# A minibinder for methylmalonyl-CoA epimerase

The target is methylmalonyl-CoA epimerase from the Terrabacteria group.

Target sequence: MTSSAEHSRFLPPGDIHHIGIIVPDIAAAVADYRRLGFLAGETTRVPEQNVDIAAIRAGNSWIELMSPIDHDSGLGRFLANRGQGIHHVAYLVDDLRATLAGLAAGGVELIDREPRVGLHGWVIAFIHPRSCAGVLTELVERASTEAGH

Starting binder sequence: MSEENKERLERIKGKYEVYRNMLPGPYKAAEEAIKEAVKAILNGKKPSDEVAKIILKDFGVTAEELKKIIEDAQ

Predicted complex (target, then binder):
């Protein structure tokens, strides 16, 4: 029998906000997803973050395609060591600061202890893959309609 | 080496690995800061105030704590 404390959750069981996919050739990947019937967004180069990105709407979620510009980088080493494919999974949360505090108090190893602005302007934080069954995991704060995004 | 310092070292190594091998450009500053801090300490020097601020924020240790951790590991 699980206790009531074990039924409590510090990270709400929110929807998947996006899946990040790393690829060597972002134009080819966009074409692949278009052949599957997805509405693919434009590719954007973000040199200050060493990445080309494209967002593809998948129902109420996104597929975030990423390709490193300079392969002597964290994304480049990921691609070299693990190949193309899923890089990370991101979940929606309502209050990122409170969620991070609760996770830290529960012993979860955080990469980001405070929210930051990520790619696409999302407010995000990463959790260490050791705390996530080996999967690099991101939390994305649900946008406020009052802020107008 | 104390059990606390052993645990802290493992957390530092783990974060460094993710920054170096998985994350995009915005996380590079943390990677560079911890490398620079370790290099300074190994050369008998104090990390700059700016580097010390980054390692406290992103690795949860002061420069003095990091120095003790490194000395215990040698």

All structures and effects on binding are computed rather than measured, reflecting how a structure prediction model judges each interface.

## The binder's first helix

The first variant carries M22L, at the end of helix 1, and is predicted to bind far worse. In the parent sequence, M22 rests against target residues F78, P129 and L136, while its backbone hydrogen-bonds to the target's H87. With leucine, the binder cannot be placed reliably. Both side chains are hydrophobic, so the shorter, branched shape of leucine is the likely difficulty.

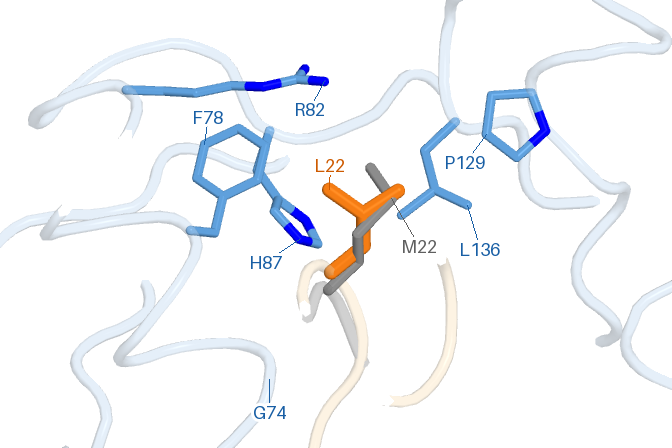
M22L beside target residues F78, H87, P129 and L136, with the old side chain in gray, the new in orange and the target's residues in blue. In every panel, a dashed line is a polar contact in that particular model; a bond that most other predictions lack is treated as absent in the text.

One position earlier, N21S leaves predicted affinity about the same. Either residue forms a main-chain hydrogen bond with target F78, which needs no particular side chain. New hydrogen bonds from binder L23 and K28 bring no net benefit, and N21 stays.

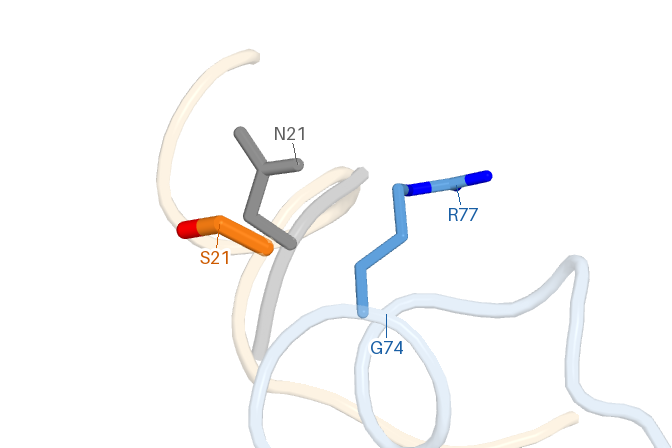
N21S near target residues G74 and R77.

With G14S, the modelled interface improves. Glycine offers only a backbone hydrogen bond to target H128; serine keeps it and adds side-chain bonds to target H128 and R130. Binder E10 also gains a salt bridge to R130, while binder K15 bonds to the backbone of target I111 and no longer lies near the like-charged target R113. A small hydroxyl seems to suit this polar patch, and S14 enters the parent sequence.

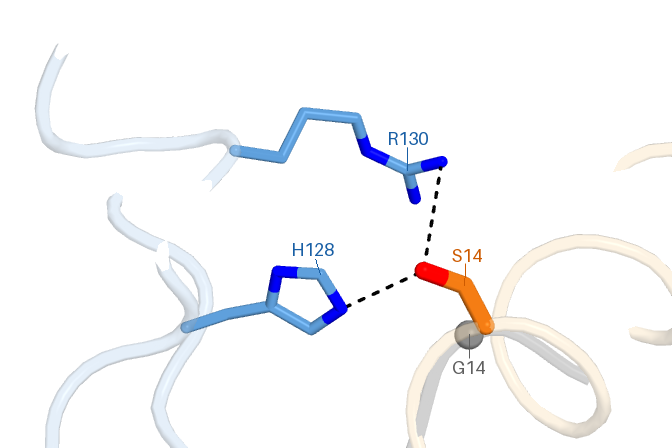
G14S with target residues H128 and R130.

Together, S14F and R20M are predicted to destabilize the complex greatly. They remove the hydroxyl that bonds to target H128 and R130 and the arginine lying against target R77, and no dependable binding mode emerges. This variant alone cannot apportion the loss.

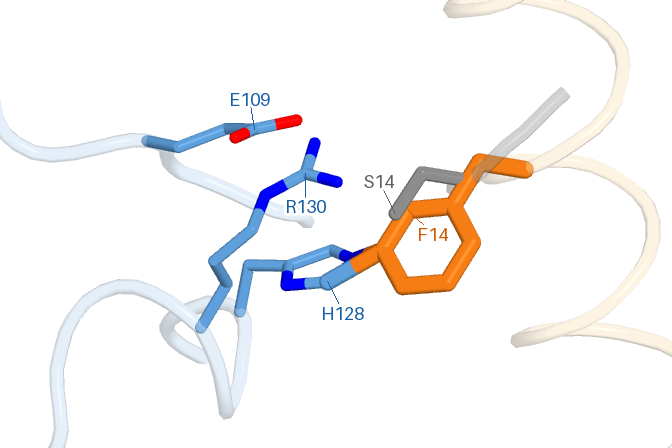
S14F among target residues E109, H128 and R130.

R20M alone is predicted to bind worse, though less severely than the pair. Methionine preserves the packing and backbone hydrogen bond with target R77 and removes a pairing of positive charges, which might seem helpful. However, binder E10 loses its salt bridge and binder K15 its bond to the backbone of target L110, so the cost may be indirect.

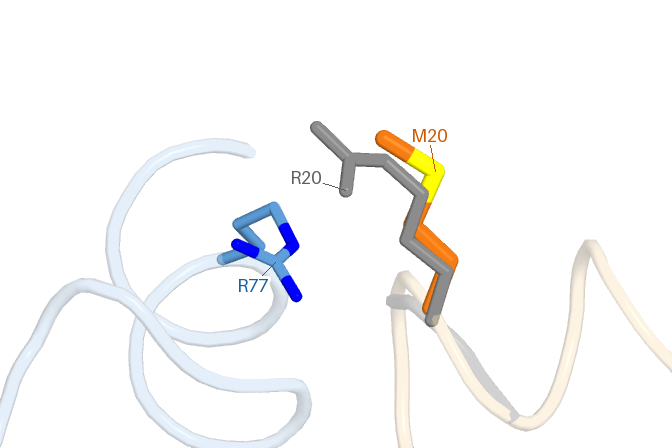
R20M next to target residue R77.

When M22L is made in the parent sequence containing S14, predicted affinity again decreases sharply. Here methionine has its earlier contacts plus a main-chain bond to target G74, whereas leucine yields no trustworthy arrangement. The gain at binder position 14 evidently cannot compensate.

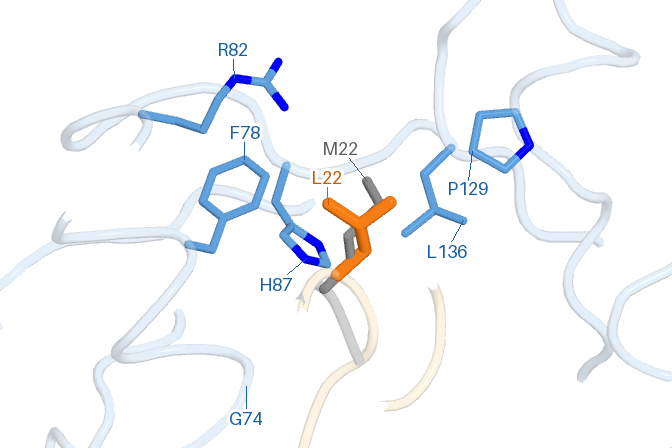
M22L with target residues G74, F78, P129 and L136.

## The binder's loop and the surrounding helices

Combining L23F in the loop with D58S in helix 3 makes the modelled interface deteriorate greatly, leaving the binder's placement uncertain. In the parent sequence, L23 nestles against target F126 and L136, while D58 only grazes target I111 and R116. Crowding by the rigid phenyl ring is plausible, but neither replacement is tested alone.

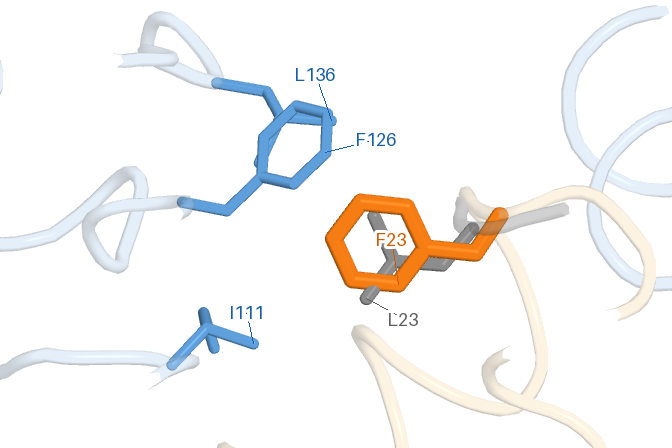
L23F facing target residues I111, F126 and L136.

The next variant pairs M22L with K57N in helix 3 and is predicted to bind far worse. Asparagine removes a positive charge near target R116, yet no reliable complex results. Because M22L suffices for such a loss, little can be learned about K57N.

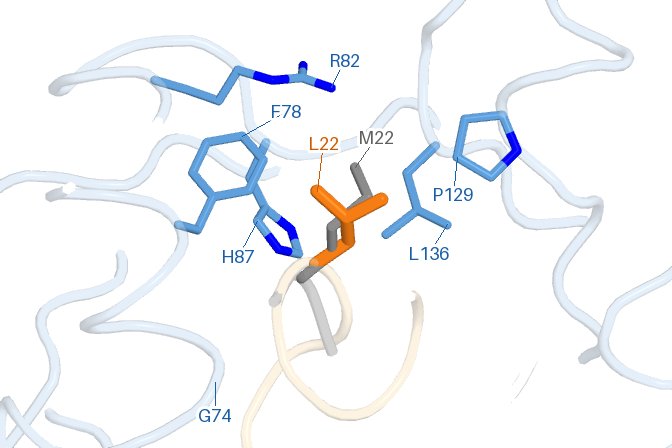
M22L, from the paired variant, near target residues F78, P129 and L136.

Predicted affinity decreases with L23I. Isoleucine touches target F126 and L136 just as leucine does, so the contacts do not explain the difference. Branching next to the backbone may fit the loop less comfortably.

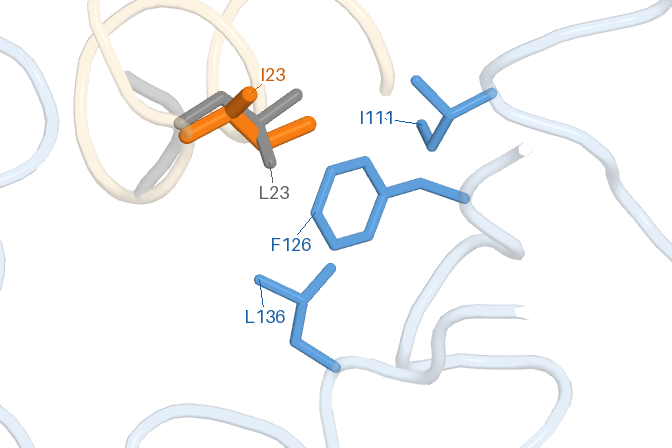
L23I beside target residues I111, F126 and L136.

At the same position, L23Q is predicted to destabilize the complex severely. Glutamine gains a main-chain bond to target L75 but gives up the packing against target F126 and L136. The binder's E10 salt bridge and its K15 bond to target L110 also disappear. A polar amide is probably a poor partner for this hydrophobic surface.

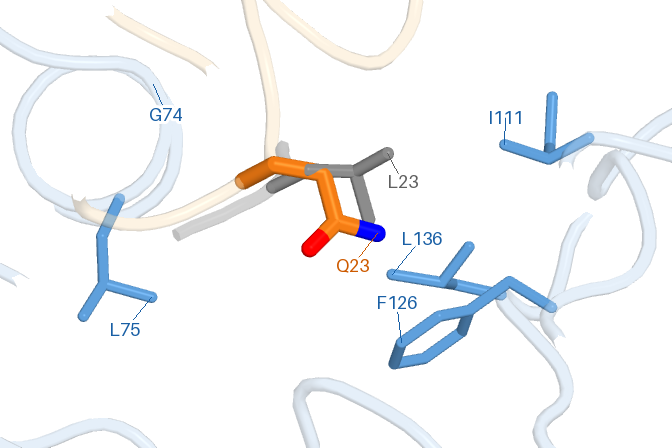
L23Q with target residues L75, F126 and L136.

Back in helix 1, S14Y causes a large decrease in predicted affinity. The ring lies against target H128 and R130 and the backbone bond to H128 survives, but serine's side-chain hydrogen bonds are gone. Aromatic bulk appears to be no substitute for a small polar group, consistent with the earlier variant containing S14F.

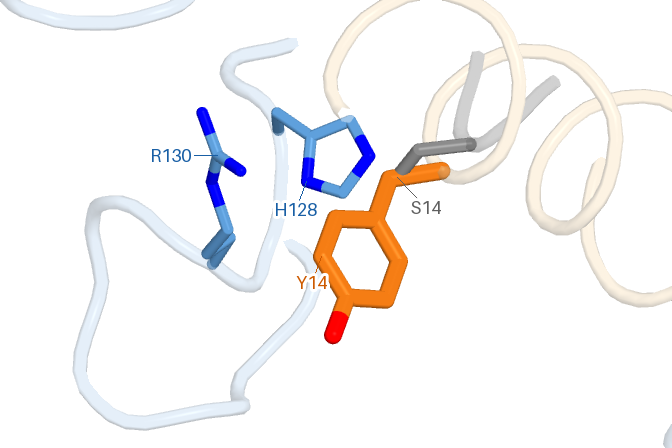
S14Y next to target residues H128 and R130.

In helix 2, Y27L is predicted to bind much worse. Tyrosine contacts target D112, R116 and F126 and hydrogen-bonds to D112. Leucine retains R116 and F126 but loses D112 entirely, and binder E10 loses its salt bridge. The site seems to reward both the reach of the ring and its hydroxyl.

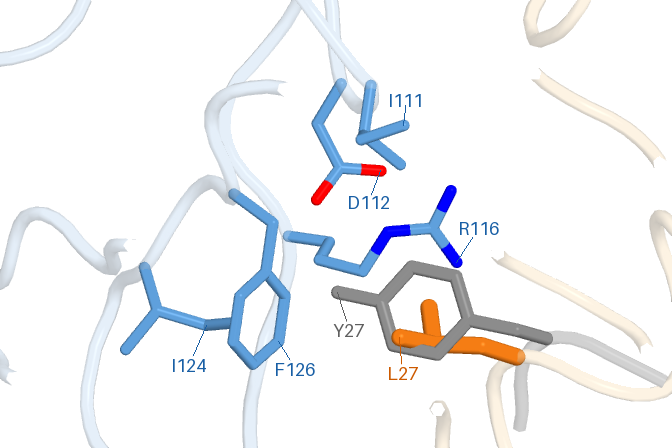
Y27L among target residues D112, R116 and F126.

In the loop, L23M is predicted to stabilize the complex. Methionine maintains the packing against target F126 and L136 and adds a main-chain bond to target L75. Glutamine makes that bond too, so the advantage probably lies in a flexible, unbranched chain that is also hydrophobic. M23 joins S14 in the parent sequence.

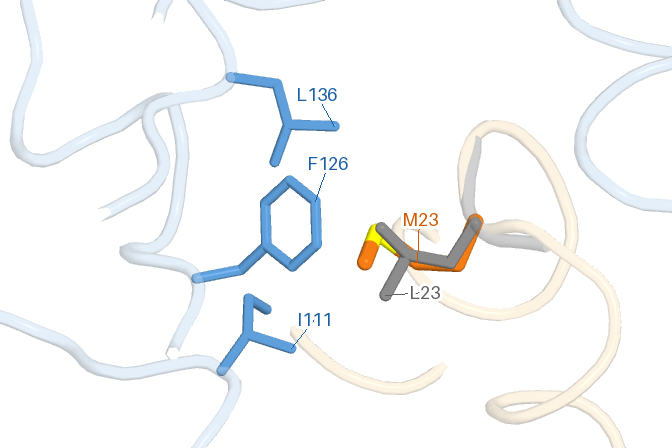
L23M facing target residues I111, F126 and L136.

## The binder's second and third helices

With G25D and P26S together at the start of helix 2, predicted affinity increases. Previously, binder G25 makes a main-chain bond to target Q49, and binder P26 leans on the same residue. Now D25 lies against target Q49 and N50, while S26 bonds to Q49 through its side chain and to target Q49 and R116 through its backbone.

Binder K57 also gains a backbone bond to target R113, although binder S14 loses its bond to target R130 and binder M23 its bond to target L75. The new polar contacts may outweigh these losses, but neither replacement can be credited separately. Both are carried forward.

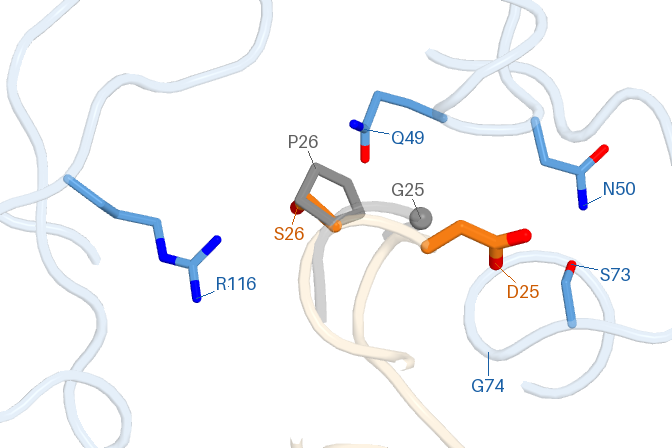
G25D and P26S with target residues Q49, N50 and R116.

In helix 3, K57Q leaves the modelled interface essentially unchanged. Lysine and glutamine both bond to target R113 through the backbone, which may explain the indifference. The parent sequence keeps K57.

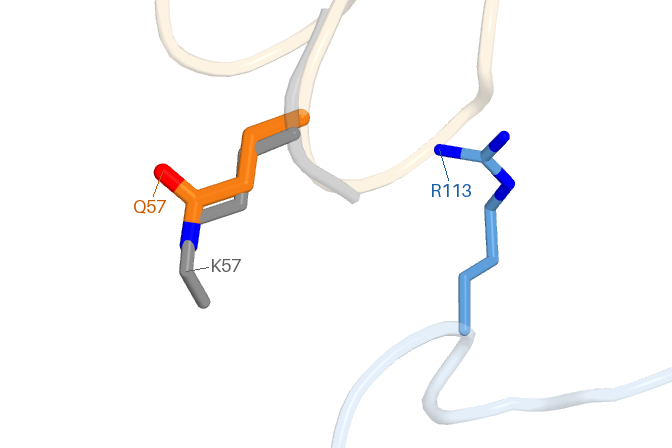
K57Q beside target residue R113.

## The junction of helix 1 and the loop

The loop replacement P24R is predicted to destabilize the complex greatly. Proline sits against target L75, whereas the arginine variant has no well-defined binding position. Proline may hold the loop in shape while supplying a compact nonpolar surface, two roles that a long, charged side chain would fill poorly.

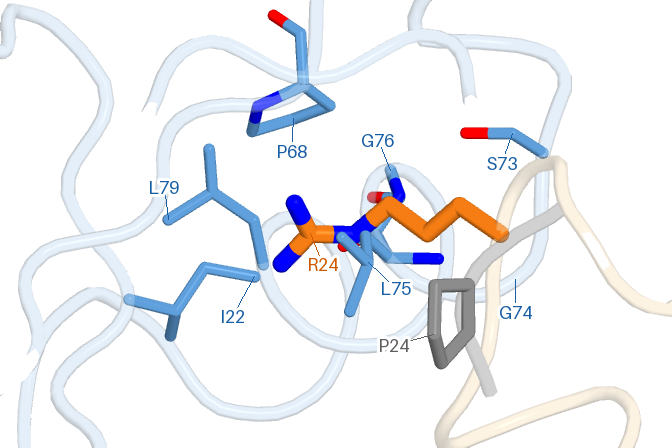
P24R, overlaid on the pose of the parent sequence, near target residues S73, G74, L75 and L79.

With M22R, the modelled interface deteriorates, and the parent sequence keeps methionine. Arginine preserves the packing against target F78 and P129 and the backbone bond to target H87, and adds a bond to the backbone of target G134. However, it loses target L136 and brings positive charge near target R82. The penalty is smaller than with leucine, suggesting that a long, flexible shape matters here as well as hydrophobicity.

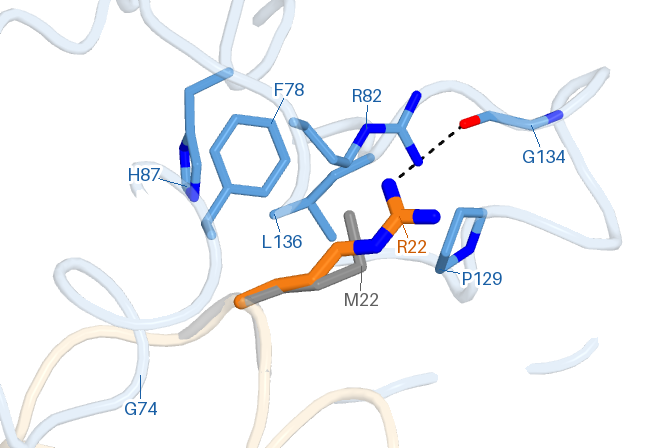
M22R among target residues F78, R82, P129, G134 and L136.

## The interface as a whole

The best design carries G14S, L23M, G25D and P26S. It is predicted to bind far better than the starting sequence, and its interface is modelled with confidence.

Final binder sequence: MSEENKERLERIKSKYEVYRNMMPDSYKAAEEAIKEAVKAILNGKKPSDEVAKIILKDFGVTAEELKKIIEDAQ

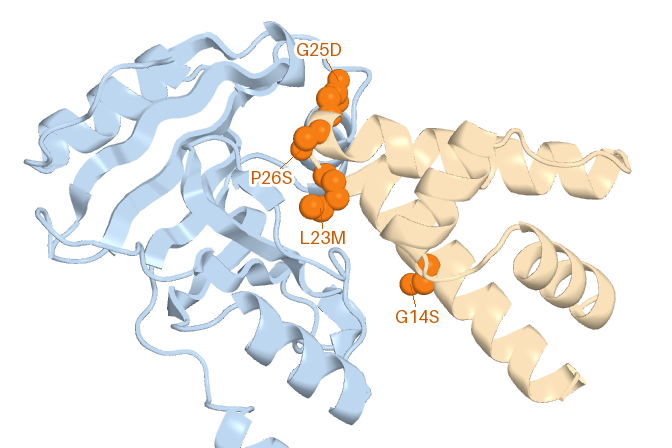
The final complex, with the target in pale blue, the binder in pale orange and the side chains that differ from the start as orange spheres.

The predictions favor a hydrophobic center with flexible methionines at binder positions 22 and 23, covering target F78, F126, P129 and L136. Beside them, they favor proline at 24 against target L75 and tyrosine at 27 reaching target D112. Binder V18 and Y19 add packing against target I111, although neither is varied.

Around this center, the predictions favor serine at 14 near target H128, arginine over methionine at 20, and the pair D25 and S26 near target Q49. Binder positions 21 and 57, which bond through the backbone, each tolerate a polar replacement made alone. The changes to avoid, by the same predictions, are aromatic bulk at 14, leucine or arginine at 22, isoleucine, glutamine and possibly phenylalanine at 23, arginine at 24, and leucine at 27.